# A minibinder for a DUF2760 protein

The target was a DUF2760 domain-containing protein from Fastidiosibacteraceae.

Target sequence: MPMKLTWRQRLSCLIKGKLENIEAKPVADAQQDIGCADEDAESTESAKQLLSILQKKGRLLDFLAQNLDHYDNEQVATVARVVHDQCKKALESYCTLVPVYHDQENHEVILEANYDKYSVELTGNVVHSTRFKGKLIHQGWKVEKMHLPKVAKEANLDILQPAEVEVL

Starting binder sequence: GRNATVAKFRRDLKKARRLAKKYGKGSEEVAPLYRSFKFMFILLNSNADDLSDGQFAEFERNMDKTFAKFMRAVARAKAQ

All structures and outcomes described here were predicted by computation and have not been verified by measurement.

## L43E

Relative to the starting design, L43E in the binder's second helix was predicted to bind worse. Leu43 had rested against the target's Arg59, Val79, Val82 and Val83, whereas the glutamate variant could not be placed reliably. These valines probably made a poor environment for a polar side chain, and Leu43 was retained.

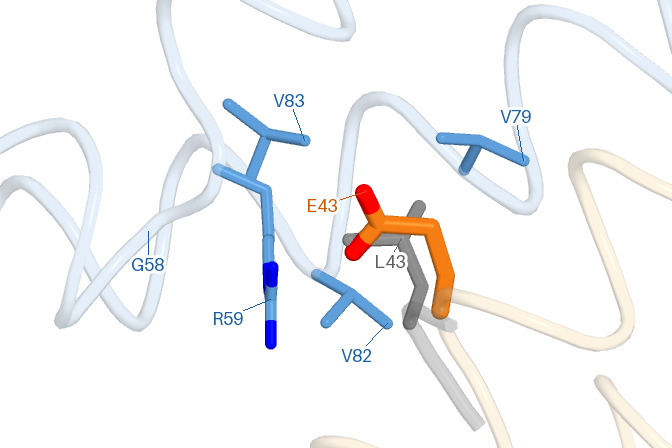
L43E, with the old side chain in gray, the new one in orange, and target residues including Arg59, Val79, Val82 and Val83 in blue. In every panel, a dashed line is a polar contact in that particular model; some don't hold up in repeat predictions, and the text doesn't count them.

## N47F

The N47F edit, also in the second helix, was expected to leave the binder better able to bind. Asn47 had touched the target's Val82 and hydrogen-bonded to Gln86. Phenylalanine gave up that bond but kept both neighbors and reached the target's Lys57, Gly58 and Arg59, while binder Asp50 gained a salt bridge to target Lys89. The ring's broader coverage probably outweighed the lost bond. This variant became the running best.

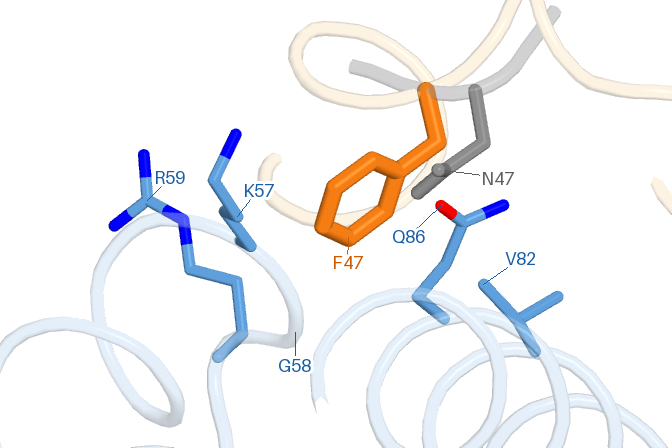
N47F beside target Lys57, Gly58, Arg59, Val82 and Gln86.

## F39I

Compared with the running best, F39I in the second helix produced far looser predicted binding. Phe39 had lain against the target's Asp62, Phe63, Gln66 and Val79. Isoleucine reached target Tyr71 but lost Phe63 and Val79, suggesting that a branched aliphatic group could not stand in for the flat ring. Binder Leu43 also parted from target Val82, and the Asp50 salt bridge disappeared. The edit was dropped.

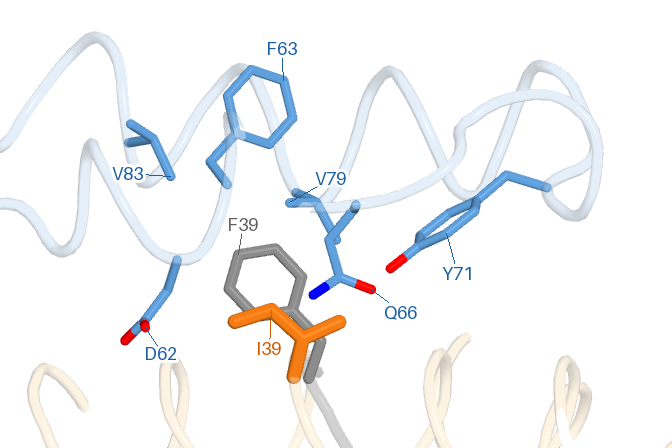
F39I among target Asp62, Phe63, Gln66, Tyr71 and Val79.

## F39V

With F39V present, the binder's modeled hold loosened greatly. No dependable bound arrangement emerged, so the new contacts were unknown. Valine, though hydrophobic, presumably could not reproduce the ring's fit against target Phe63 and Val79. Phe39 stayed.

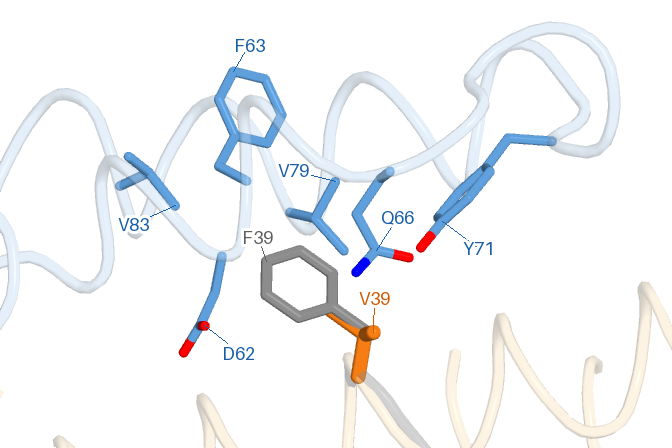
F39V, superimposed on the earlier design's pose, near target Asp62, Phe63, Gln66 and Val79.

## S36F/F47K

The second-helix pair S36F/F47K counted as a loss for predicted binding. Ser36 had touched only target Tyr71, and phenylalanine added Gln66, Gln75 and Val79. Lys47 stayed against target Val82 and Gln86 but traded the ring's other packing for hydrogen bonds to the backbone of target Lys56 and Lys57.

Elsewhere, the backbone of binder Pro32 gained a hydrogen bond to target Tyr71, binder Ser46 lost one to target Arg59, and the Asp50 salt bridge vanished. Removing Phe47 was a plausible cause, although neither edit was tested alone. Both were discarded.

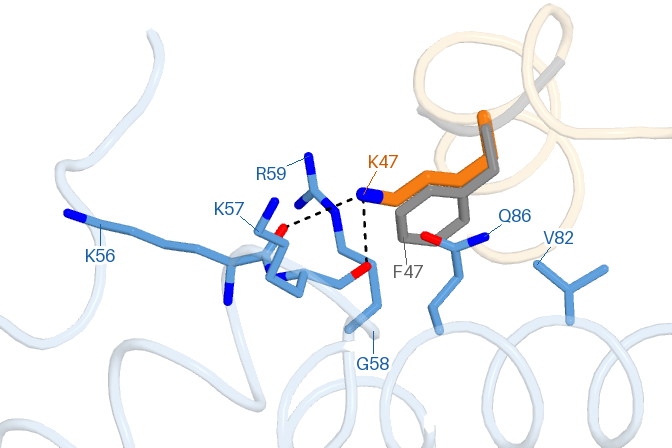
F47K beside target Lys56, Lys57, Arg59, Val82 and Gln86.

## L43Q

Against the running best, L43Q was computed to bind far worse, and it was not kept. Leucine's seat on the target's valines gave way to an uncertain placement of the binder. Because glutamine is neutral, charge alone seemed unlikely to explain the earlier glutamate result, and the loss of fitted nonpolar packing could account for both.

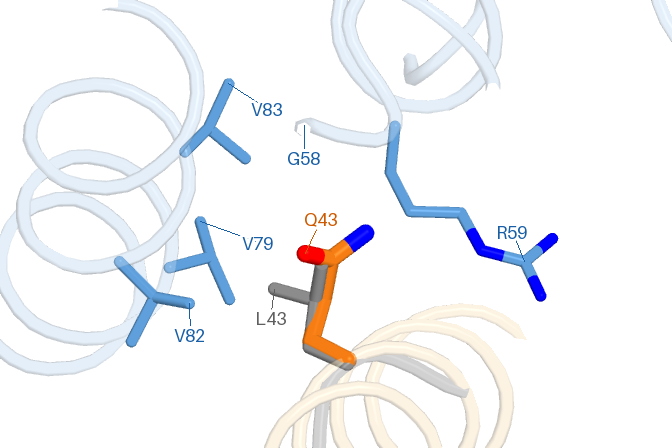
L43Q, superimposed on the earlier design's pose, near target Arg59, Val79, Val82 and Val83.

## F39W

The F39W variant was predicted to be much less able to bind. Its position on the target was too uncertain to yield contacts. Tryptophan preserved aromatic character, but its larger ring system may not have fitted between target Phe63 and Val79. The running best was unchanged.

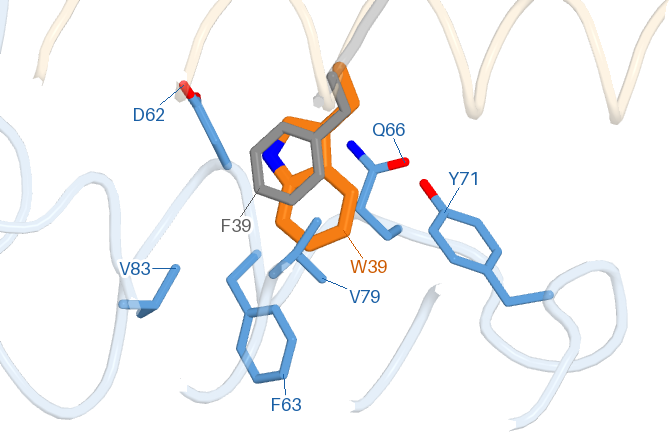
F39W among target Asp62, Phe63, Gln66 and Val79.

## P32Y/L43F

Together, P32Y/L43F in the second helix produced far weaker computed binding. Pro32 had touched target His70, and tyrosine extended to Tyr71 and Asp72, hydrogen-bonding to the latter. Phe43 lost target Val82 and spread onto Asp62, Phe63 and Gln66, the surface used by binder Phe39.

Phe39 in turn left target Asp62 and Phe63 for Tyr71 and Val76. Binder Ser36 lost target Tyr71, and binder Met40 gained target Gln75. The larger residue at position 43 may have displaced Phe39, though the edits' effects could not be separated. Neither was carried forward.

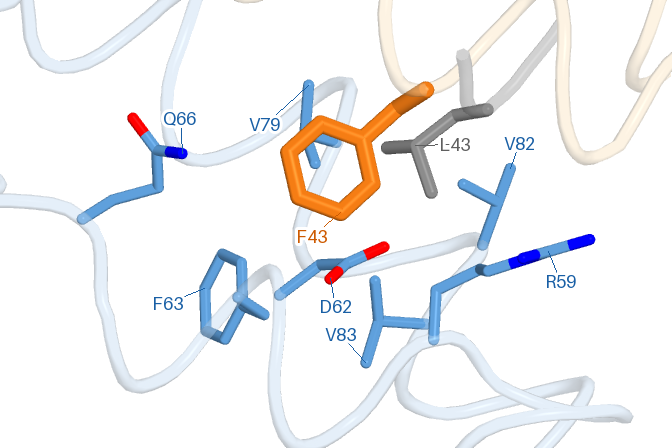
L43F among target Arg59, Asp62, Phe63, Gln66, Val79, Val82 and Val83.

## F39R

When F39R was introduced, the predicted grip on the target slackened sharply. No trustworthy complex was obtained. Although target Asp62 offered a potential charge partner, a flexible, charged side chain probably suited the neighboring Phe63 and Val79 poorly. The binder kept Phe39.

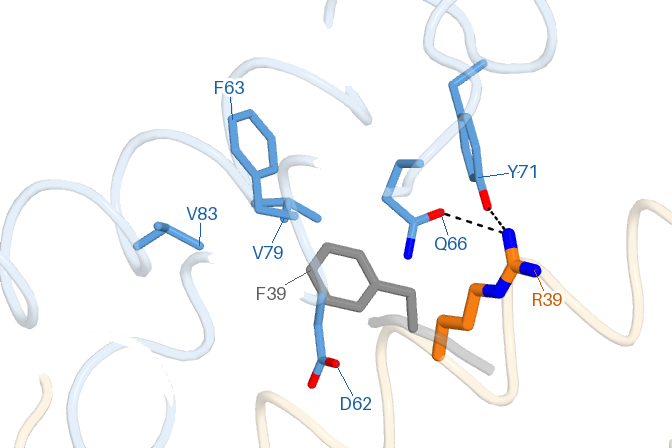
F39R near target Asp62, Phe63, Gln66 and Val79.

## F59L/N62T

The third-helix pair F59L/N62T amounted to a gain in predicted binding. Phe59 had contacted target Thr78 and Val82, while leucine kept only Thr78. Thr62 preserved asparagine's contact with target Glu74 and its packing and hydrogen bond with Thr78, and added Gln75.

Binder Met40 now met target Gln75 and Val79, and binder Leu51 reached target Val82, although the Asp50 salt bridge was lost. The smaller side chains may have let the surfaces settle together, but neither edit could be credited alone. Both entered the running best.

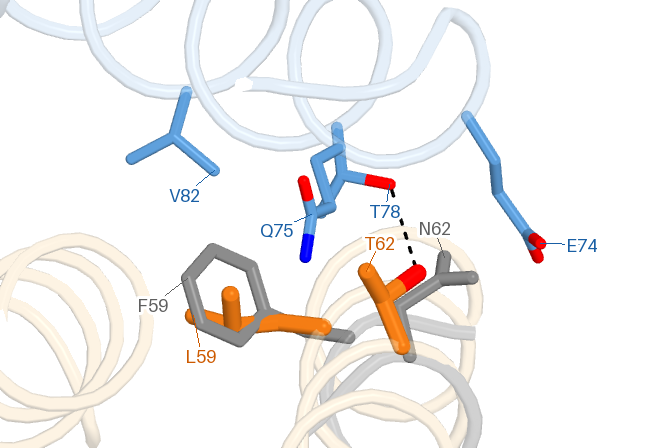
F59L/N62T, with the old binder superimposed on the new pose, beside target Glu74, Gln75, Thr78 and Val82.

## L43Y

Set against this running best, L43Y ranked far worse in modeled binding and was rejected. Tyrosine retained target Arg59, Val79 and Val83 and hydrogen-bonded to the backbone of Arg59 and Phe63, but lost Val82. Binder Ser36 gained a hydrogen bond to target Gln75, while binder Pro32 left target His70. The added bonds apparently could not make up for a poorer fit among the valines.

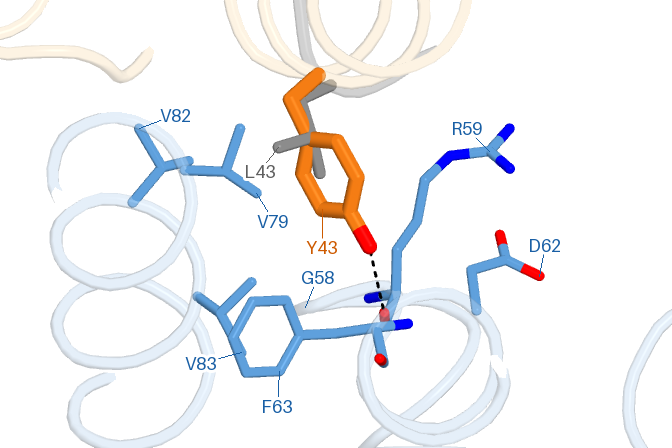
L43Y among target Arg59, Phe63, Val79, Val82 and Val83.

## S36I

The S36I edit in the second helix was expected to make the binder better at holding the target. Where serine had touched only target Tyr71, isoleucine also met His70 and Gln75. A larger nonpolar side chain probably covered the aromatic residues of this target loop more fully. The edit joined the running best.

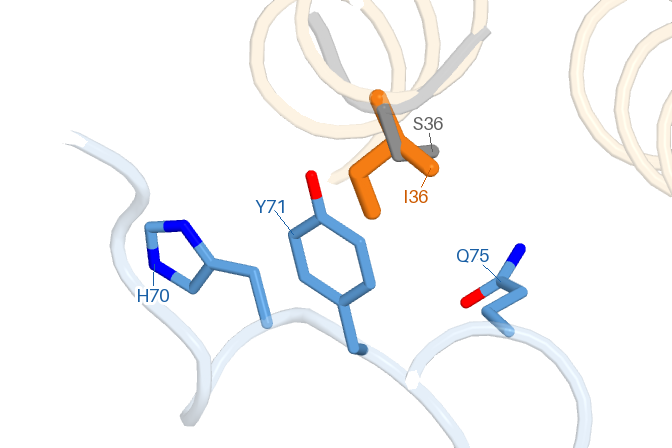
S36I beside target His70, Tyr71 and Gln75.

## Q55W

In the third helix, Q55W gave looser predicted binding than the running best. Gln55 had by then only grazed target Arg81 and Asp85. Tryptophan leaned on Arg81, and binder Glu58 gained a hydrogen bond to target Thr78. These contacts did not explain the decline, and Gln55 was retained.

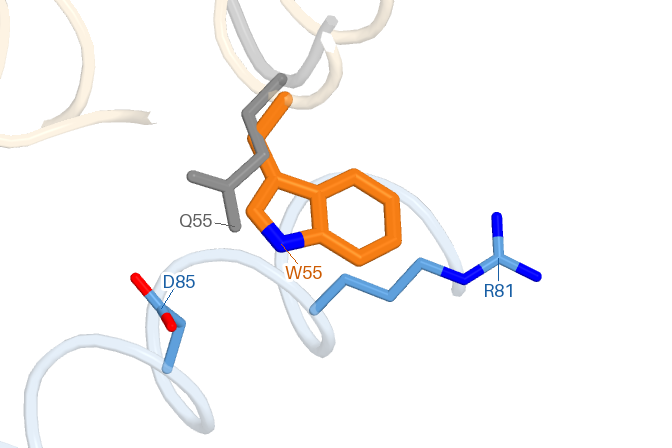
Q55W beside target Arg81 and Asp85.

## F39G

With F39G in place, the computed hold weakened. Glycine made no persistent contact with the target, forfeiting the ring's packing against Asp62, Phe63, Gln66 and Val79, and may also have destabilized the helix. The contacts did not reveal why the penalty was milder than for other replacements, which had been made in an earlier design. The edit was set aside.

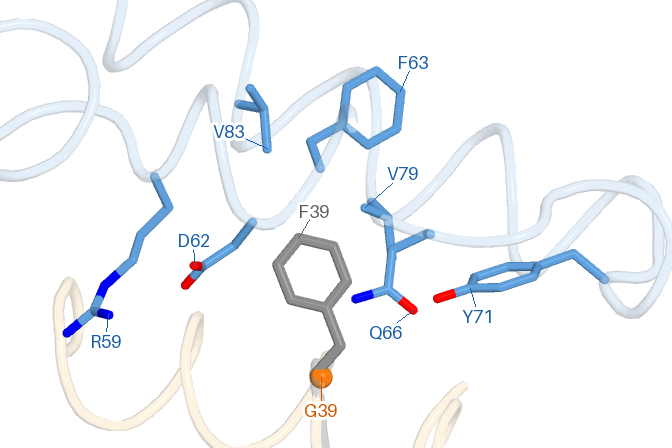
F39G near target Asp62, Phe63, Gln66 and Val79.

## Q55R

The Q55R edit was roughly neutral for predicted binding. Unlike the marginally engaged glutamine, arginine formed a salt bridge with target Asp85, but it also lay against the like-charged Arg81. Target His70 gained a hydrogen bond from binder Arg35 while losing binder Pro32 and Ile36. Gains and losses plausibly canceled, and the running best stood.

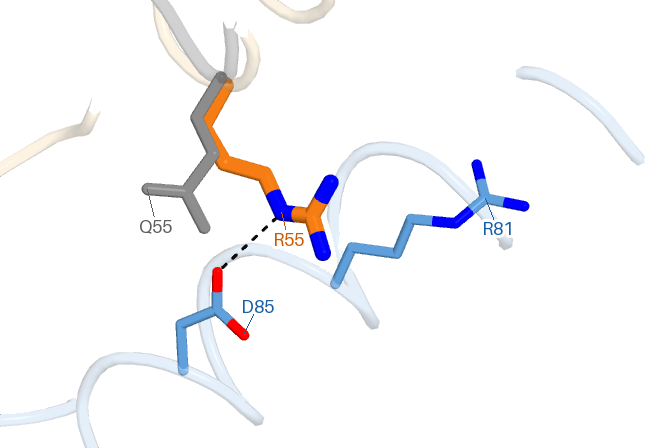
Q55R, with the old binder superimposed on the new pose, beside target Arg81 and Asp85.

## I42M/F47N

When the second helix took on I42M/F47N, its engagement with the target was predicted to be severely impaired. Met42 kept isoleucine's contact with target Arg59 and added a hydrogen bond through its own backbone. Asn47 retained only target Gln86 from the ring's broad footprint.

Binder Arg17 and Arg61 gained salt bridges to target Glu166 and Glu74, respectively, and binder Phe39 reached target Arg59, while binder Ile36 lost target His70. The earlier N47F result pointed to the missing ring as a cause, without excluding a cost from Met42. Neither edit was kept.

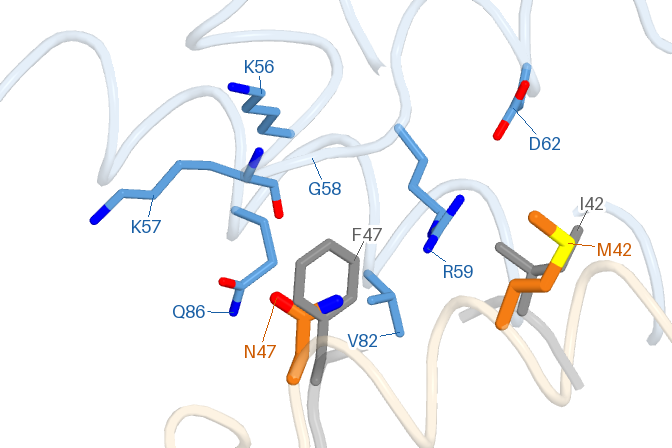
I42M/F47N near target Lys57, Gly58, Arg59, Val82 and Gln86.

## N47F/F59L/N62T/S36I

The best design overall carried N47F/F59L/N62T/S36I. It was predicted to bind far better than the start, with a confidently modeled interface.

Final binder sequence: GRNATVAKFRRDLKKARRLAKKYGKGSEEVAPLYRIFKFMFILLNSFADDLSDGQFAELERTMDKTFAKFMRAVARAKAQ

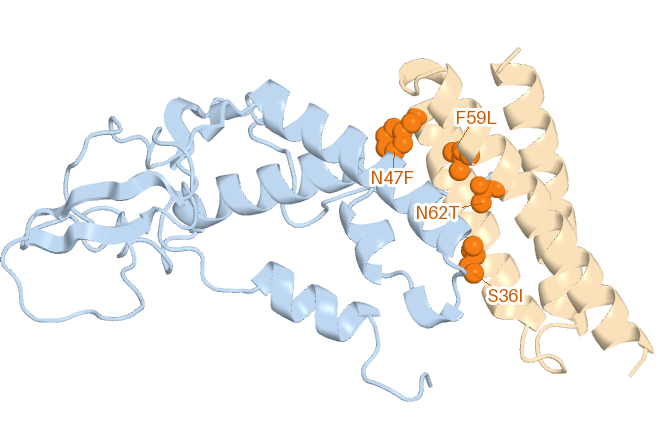
The whole final complex, with the target in pale blue, the binder in pale orange and side chains that differ from the start as orange spheres.

## What the target wanted from a binder

The predictions favored a closely fitted hydrophobic face on the binder's second helix. Phe39 lay against target Phe63 and Val79, and Leu43 against target Val79, Val82 and Val83. They were best flanked by phenylalanine at binder position 47, spanning target Arg59 and Gln86, and isoleucine at position 36, against target His70 and Tyr71.

On the third helix, the predictions favored the compact pair Leu59 and Thr62 over target Thr78. Around them, binder Glu58, Lys65 and Lys69 complemented the charges of target Arg81, Glu74 and Asp72, respectively, although no edit tested those pairings.

The predictions argued against smaller, larger or charged replacements for binder Phe39, polar or aromatic replacements for Leu43, and combinations that removed Phe47. At position 55, tryptophan was unfavorable and arginine offered no advantage. Overall, preserving the shape of the nonpolar face appeared to matter more than adding hydrogen bonds or salt bridges.